Designing a Minibinder for an ArnR1-like Winged Helix Protein

How can a small protein cover an oily surface while also satisfying the polar groups around it? That is the problem posed by our target, an ArnR1-like winged helix-turn-helix domain-containing protein from the TACK group. Its largely helical site mixes leucine, methionine and aromatic rings with charged and hydrogen-bonding side chains.

Target sequence: MTQKRSRLEIYLDVLRAIRKGVNKPTRIMYKTNLSWKPLQEILESMTSQEIIKKIEVNKRKKYVITEKGLNVLRYFEEMMELINIEH

Starting binder: SDEEIIRAFTREVNEIVEAAKEASEEAKSGKISKEEKKKVIDQLILNLLVLFAEFPEQVKKEFPGDSAKAERIISRALREAARAFIELERLRQ

Co-folded model of the target and the binder:
Amino acid sequence: MTQKRSRLEIYLDVLRAIRKGVNKPTRIMYKTNLSWKPLQEILESMTSQEIIKKIEVNKRKKYVITEKGLNVLRYFEEMMELINIEH
Amino acid sequence: SDEEIIRAFTREVNEIVEAAKEASEEAKSGKISKEEKKKVIDQLILNLLVLFAEFPEQVKKEFPGDSAKAERIISRALREAARAFIELERLRQ
């Protein structure tokens, strides 16, 4: 019943899934419990910021994390701990 | 100096927070919808993520060979960023 995630938590869940190799949008959707349109907006924004990269082949879209995206995750896992302490 | 690099970071964080406060006021006054406010703040949250992802590397380049100083500066920035994220999430509501 605790389905309320902050926007920050949602972003980190998406990045974590992609880091773990969950790279197809439909699999990311299931793993992160997001509906299609919100996920597409997040993926577009993250691609624009170059924290993930879209790879397209004739068959389908896949997403991979970039070095910048790995840096986001490295420091934001520490950030989430601090947010929990401050709250 | 330590104070100059953290002050520049703090300024950028404050600009993001002020932009979120402006969006919140515009939604309260009816200039934008609640959904438009959320989209603006969602982008600001992502901007803050990117800003902080880049800052530790900048600090390490500024103080090479002094990992204790770099760690102290990064720790201060983490705490500032954490407080900013909490405020952005509140304003997003």

Every structure here is computed, and every verdict on binding comes from those models rather than from measurement. The binder meets the target with its second and third helices. Each round makes one or more swaps in the parent sequence, the best design so far, and is judged against it.

Round 1. What follows from E57P in helix 2 and I86M in helix 3? Result: Predicted binding is essentially unchanged, and the parent stays. Binder position 57 only grazes target Asn71 either way. Met86 keeps the isoleucine's contact with target Ile83 and adds His87, with no evident net benefit.

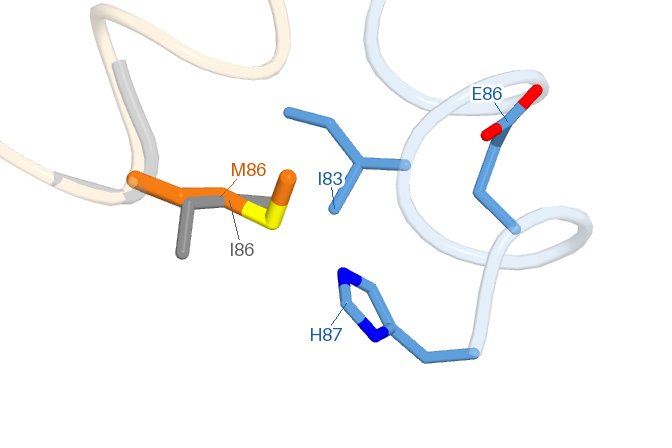
I86M beside target Ile83, Glu86 and His87, with the old side chain gray, the new one orange and target residues blue. Throughout, dashed lines are the polar contacts of just the one model drawn; the text counts only contacts that most of the models share.

Round 2. How about S1G at the amino terminus, with R79K and I86L in helix 3? Result: The predicted effect is neutral, so nothing is kept. Binder position 1 has no lasting target contact, and position 79 merely brushes target Leu82. Leu86 still rests on target Ile83, suggesting that several hydrophobic shapes fit there.

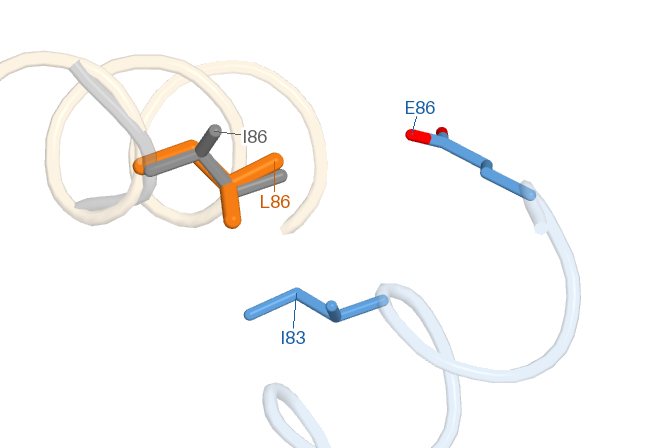
I86L with target Ile83 and Glu86.

Round 3. What does E89M do near the end of helix 3? Result: It is predicted to diminish binding sharply and is discarded. Binder Glu89 lies against target Ser6 and Arg7 and hydrogen-bonds to the backbone of Arg7 and Leu8, probably capping the exposed amides where a helix begins. Methionine cannot substitute, and meets target Ile83 instead. The pose shifts, and binder Asp42 loses its salt bridge to target Arg7.

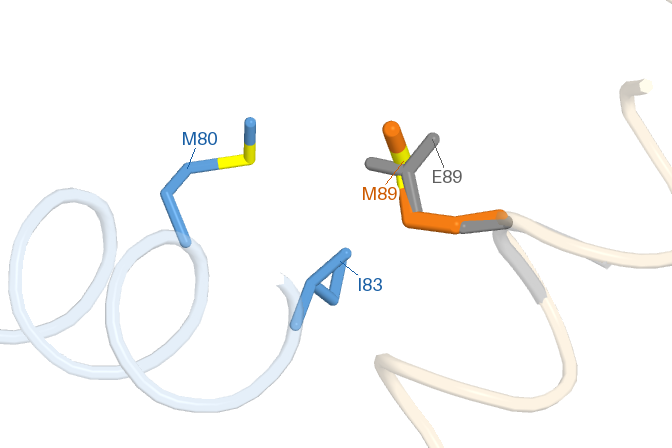
E89M near target Met80 and Ile83, with the old binder laid onto the new pose.

Round 4. What if I45E puts an acid in helix 2? Result: This swap is predicted to diminish binding greatly, and the parent stands. Binder Ile45 packs against target Arg7 and Tyr11, whereas glutamate hardly reaches Arg7. Binder Glu89 also loses a backbone bond to that arginine. Despite the nearby positive charge, nonpolar packing appears to matter more here.

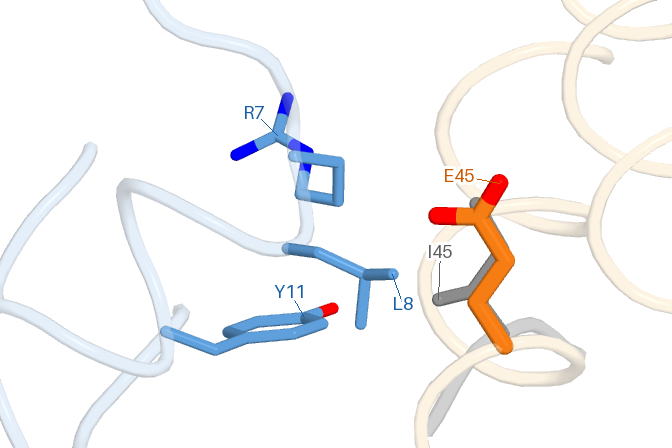
I45E with target Arg7, Leu8 and Tyr11.

Round 5. How does A53V fare in helix 2? Result: Valine is predicted to diminish binding and is dropped. Binder Ala53 touches target Val72, and valine adds Asn71 and Tyr75. However, binder Glu54 stops packing on target Lys68, and binder Leu78 leaves target Met79. The branched side chain may wedge the surfaces apart.

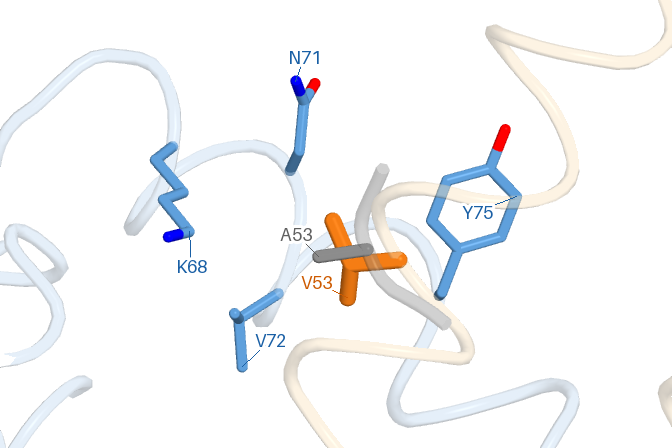
A53V among target Lys68, Asn71, Val72 and Tyr75.

Round 6. What comes of E57L in helix 2? Result: Predicted binding holds about level, and the parent remains. Like glutamate and proline, leucine at binder position 57 only skims target Asn71, so this edge position seems permissive.

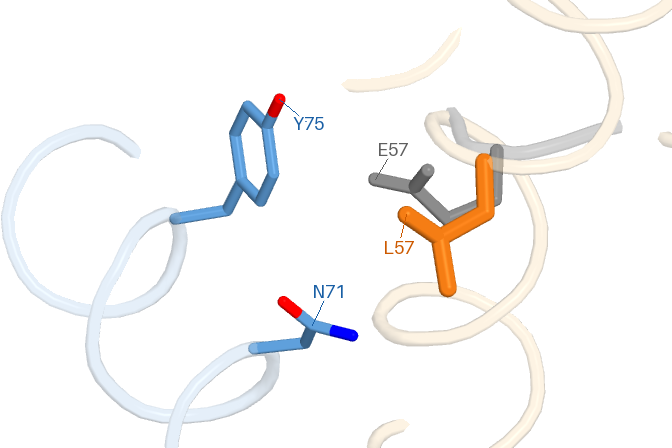
E57L near target Asn71 and Tyr75.

Round 7. What does an aromatic ring do in helix 2, through L49F? Result: It is predicted to diminish binding and is not kept. Binder Leu49 packs against target Leu8 and Tyr11. Phenylalanine trades Leu8 for Leu15, Ile51, Val72 and Phe76, while binder Leu46 loses target Met46. The ring touches more but may disturb its neighbour's fit.

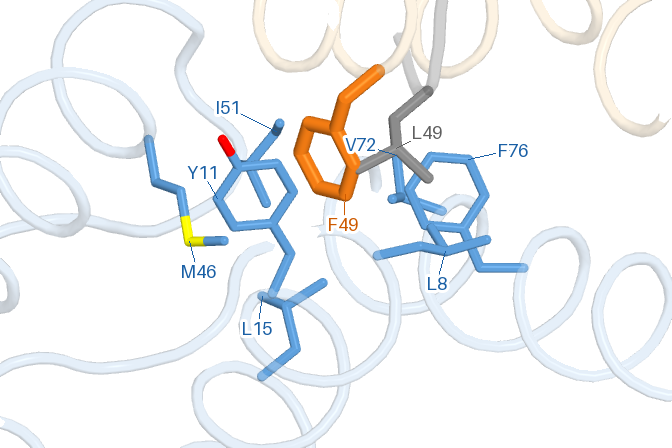
L49F among target Leu8, Tyr11, Leu15, Met46, Ile51, Val72 and Phe76.

Round 8. What happens with A53S and E54D, side by side in helix 2? Result: The pair is predicted to boost binding and enters the parent sequence. Binder Ser53 exchanges target Val72 for Lys68 and makes a backbone hydrogen bond with Asn71. The shorter Asp54 gives up the glutamate's salt bridge to target Lys68, so that bridge looks dispensable. Neither swap can be credited alone.

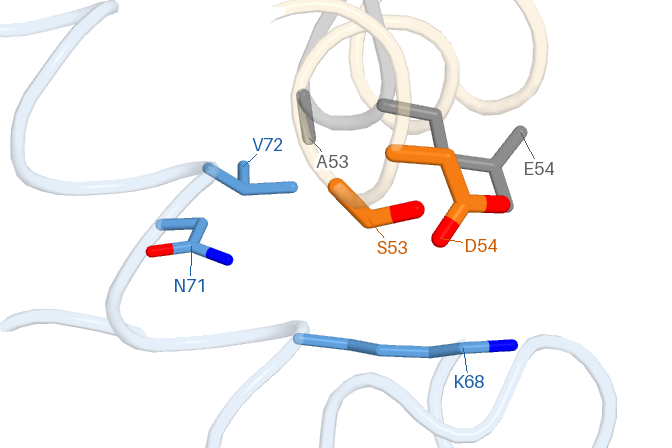
A53S and E54D with target Lys68, Asn71 and Val72.

Round 9. And two acids in helix 2, Q43E and N47E? Result: Together they are predicted to diminish binding steeply, and both are dropped. Binder Glu43 gains a hydrogen bond to target Ser45, which glutamine barely reaches, but Glu47 loses the asparagine's bond to target Gln49. That loss or the added charge may be responsible.

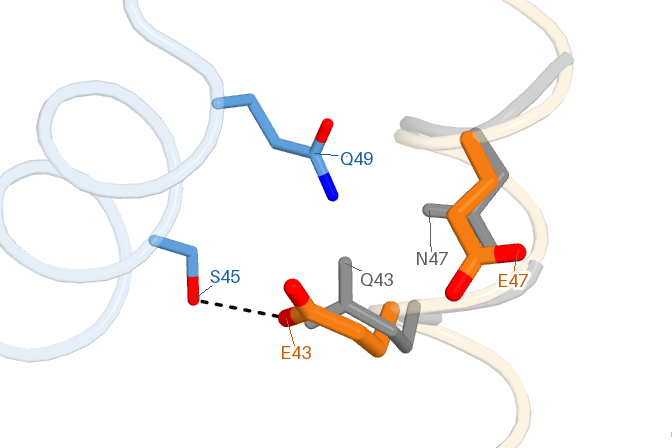
Q43E and N47E facing target Ser45 and Gln49.

Round 10. How does helix 2 take D42L, I45W and F52V? Result: The trio is predicted to diminish binding severely and is set aside. Binder Leu42 packs on target Arg7 and Tyr11 but lacks the aspartate's salt bridge and backbone hydrogen bond. Trp45 moves from those residues to target Leu8, while Val52 retains target Tyr75. Disruption around the arginine is a plausible cause, though no swap is isolated.

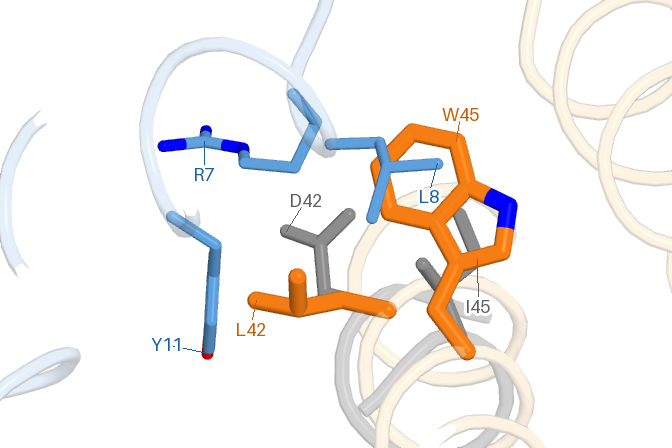
I45W and D42L with target Arg7, Leu8 and Tyr11.

Round 11. What about L46T in helix 2, with F85K and E89R in helix 3? Result: They are predicted to diminish binding drastically, and the parent stays. No reliable pose emerges, so the new contacts are unknown. The swaps remove the binder's Glu89 cap, Leu46 from around target Met46, and Phe85 from target Leu8, Phe76 and Met79. Any of these losses could contribute.

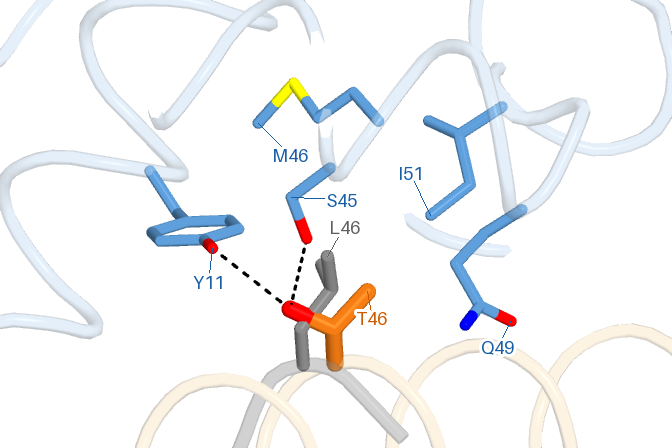
L46T with target Tyr11, Ser45, Met46, Gln49 and Ile51.

Round 12. What does the acid-to-amide swap E89Q do in helix 3? Result: It is predicted to diminish binding heavily and is rejected. Binder Gln89 holds no lasting contact, forfeiting the bonds to the backbone of target Arg7 and Leu8, and the pose shifts. Since glutamine is nearly glutamate's shape, the charged carboxylate is probably what counts.

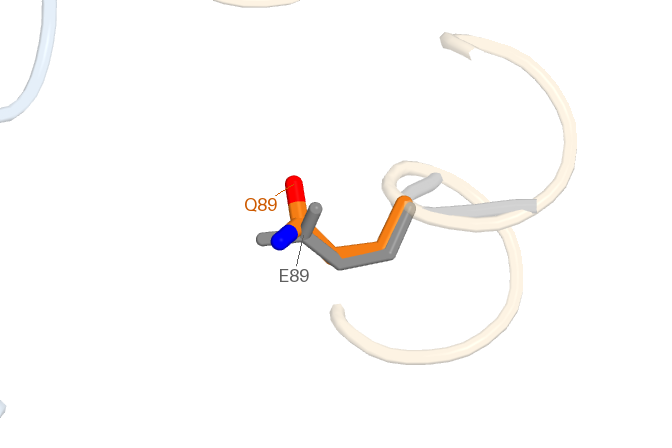
E89Q, with the old binder laid onto the new pose and no target residue close enough to draw.

Round 13. How does the isomeric swap L46I fare in helix 2? Result: Isoleucine is predicted to diminish binding by a wide margin, so leucine stays. Binder Leu46 contacts target Tyr11, Ser45, Met46 and Gln49, but isoleucine keeps only Tyr11 and Gln49. Branching next to the backbone apparently spoils the fit, even with the same atoms.

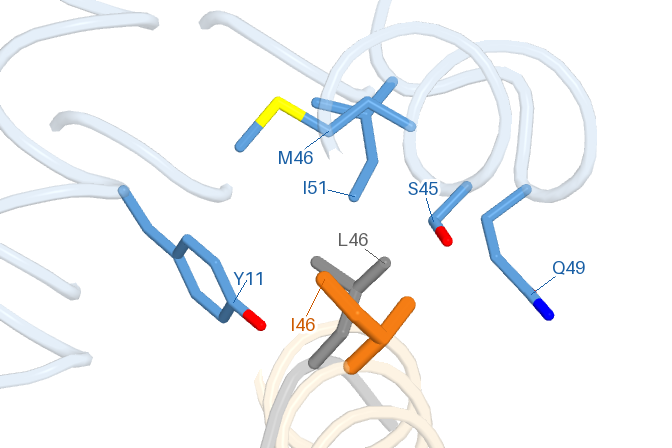
L46I among target Tyr11, Ser45, Met46, Gln49 and Ile51.

Round 14. What if L49F and F52L in helix 2 accompany A82L in helix 3? Result: The set is predicted to diminish binding markedly and goes no further. Binder Phe49 trades target Phe76 for Leu8, and Leu52 stays on target Tyr75. Binder Leu82 packs on target Met79 and Ile83, which alanine only brushes, while binder Ser53 loses its bond with target Asn71. Crowding is possible, but blame cannot be apportioned.

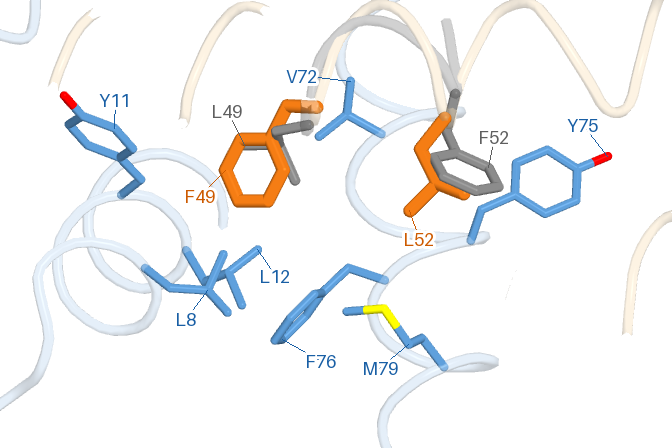
L49F and F52L with target Leu8, Tyr11, Leu12, Val72, Tyr75, Phe76 and Met79.

Round 15. What does F52M bring to helix 2? Result: Methionine is predicted to boost binding and joins the parent sequence. Binder Phe52 packs only on target Tyr75, while Met52 also reaches Phe76 and Met79. A flexible chain may follow this hydrophobic surface better than a rigid ring.

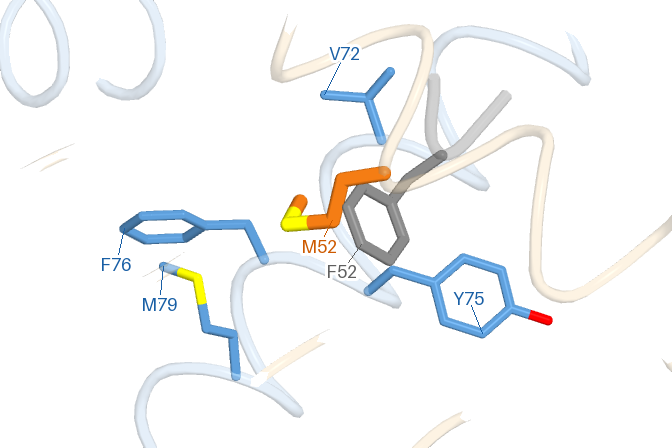
F52M with target Val72, Tyr75, Phe76 and Met79.

Round 16. How do Q43E and E57M in helix 2 combine with F85A in helix 3? Result: They are predicted to boost binding, and all are carried forward. Binder Glu43 hydrogen-bonds to target Ser45 and Gln49, both barely touched by glutamine. Met57 surrenders the glutamate's links, in this parent, to target Arg74 and Tyr75. Ala85 keeps the phenylalanine's contacts with target Leu8 and Met79, and binder Lys39 gains a salt bridge to target Glu41. Credit cannot be divided, but Q43E's presence here casts suspicion on N47E in round 9.

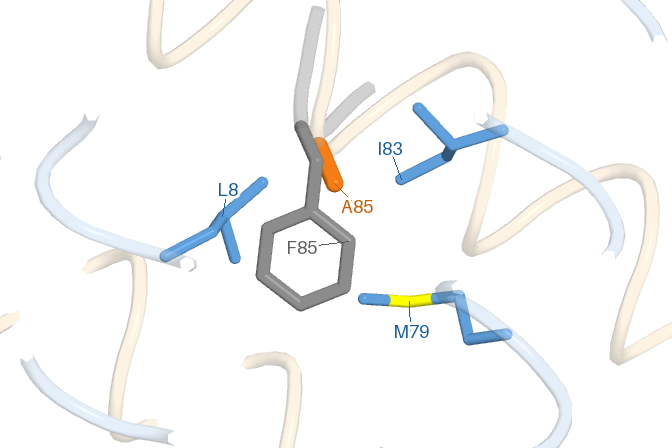
F85A with target Leu8, Met79 and Ile83.

Round 17. What follows from L46V in helix 2 and E89S in helix 3? Result: These swaps are predicted to diminish binding strongly, and neither is kept. Binder Val46 loses target Ser45, Met46 and Ile51, touching Tyr11 and Gln49. Ser89 scarcely reaches target Leu8 and loses the backbone bonds. Both side chains seem too short.

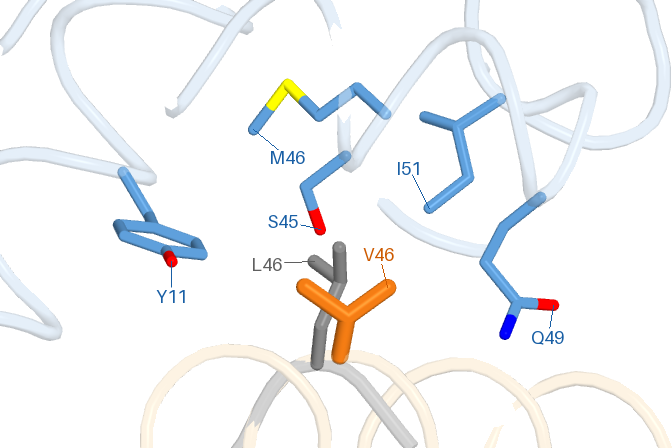
L46V among target Tyr11, Ser45, Met46, Gln49 and Ile51.

Round 18. What about L46E in helix 2, with A81M and R92L in helix 3? Result: The combination is predicted to diminish binding sharply, leaving the parent in place. Binder Glu46 replaces leucine's packing with a hydrogen bond to target Ser45. Met81 gains packing on target Met79, and Leu92 withdraws from target Arg7, ending a like-charge encounter. The lost leucine is a likely cost, as round 13 suggests.

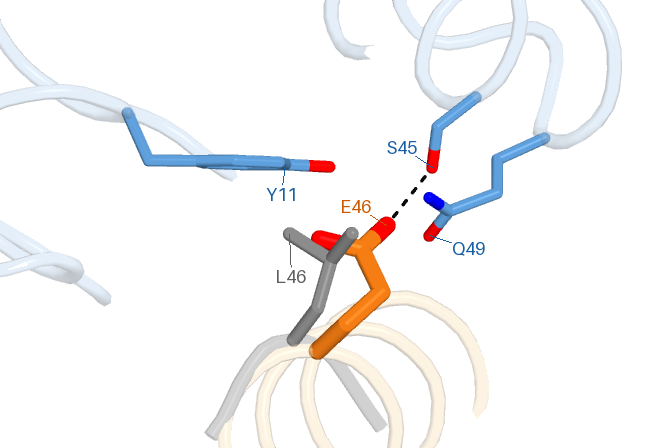
L46E near target Tyr11, Ser45 and Gln49, with the old binder laid onto the new pose.

Round 19. How does L49F in helix 2 fare alongside A82E in helix 3? Result: The pair is predicted to diminish binding greatly and is discarded. In the parent, binder Leu49 packs on target Phe76 and Met79, and Ala82 on target Ile83. The variant has no trustworthy pose, so extra bulk and a charge against an oily surface are only possible explanations.

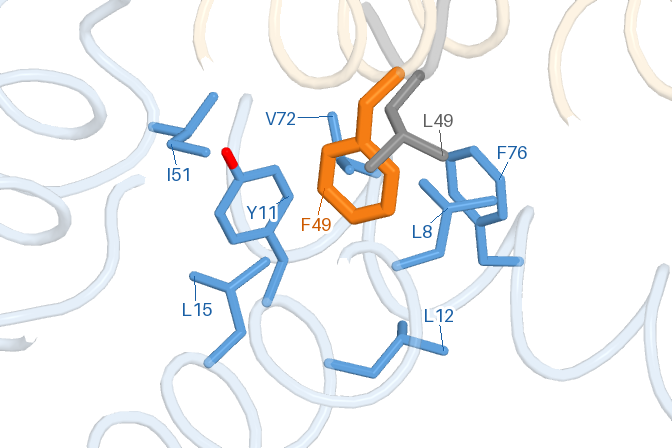
L49F with target Leu8, Tyr11, Leu12, Leu15, Ile51, Val72 and Phe76.

The best design is therefore that of round 16, carrying Q43E, F52M, A53S, E54D, E57M and F85A. Its interface is confidently modelled, and it is predicted to bind far better than the starting binder.

Final binder: SDEEIIRAFTREVNEIVEAAKEASEEAKSGKISKEEKKKVIDELILNLLVLMSDFPMQVKKEFPGDSAKAERIISRALREAARAAIELERLRQ

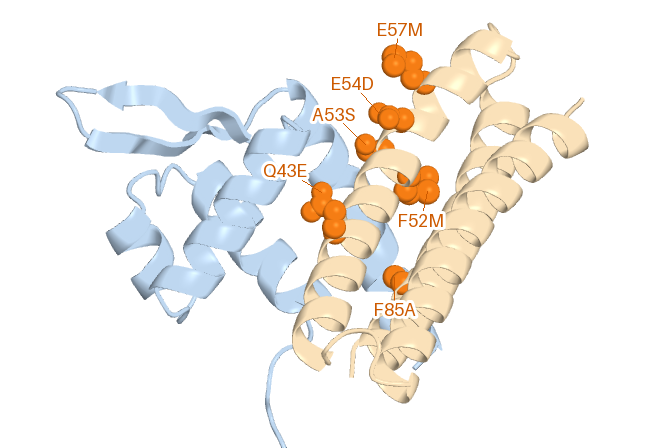
The final complex, with the target pale blue, the binder pale orange and side chains that differ from the start as orange spheres.

So what does this target want? The predictions favor acids around target Arg7: binder Glu89 for the backbone of Arg7 and Leu8, and Asp42 for the salt bridge. They favor closely fitted aliphatic side chains in helix 2, with binder Ile45 on target Arg7 and Tyr11, Leu46 on target Tyr11, Met46 and Ile51, and Leu49 on target Phe76 and Met79. At the rim, binder Glu43 and Asn47 supply hydrogen bonds to target Gln49.

Methionine is favored over phenylalanine at binder position 52, although its contacts do not persist in the final model. Position 53 suits a small residue, alanine suffices at 85, and 57 and 86 allow some variety. The predictions argue against giving up the carboxylate at 89 or the leucine at 46, and against an acid at 45, phenylalanine at 49 or valine at 53.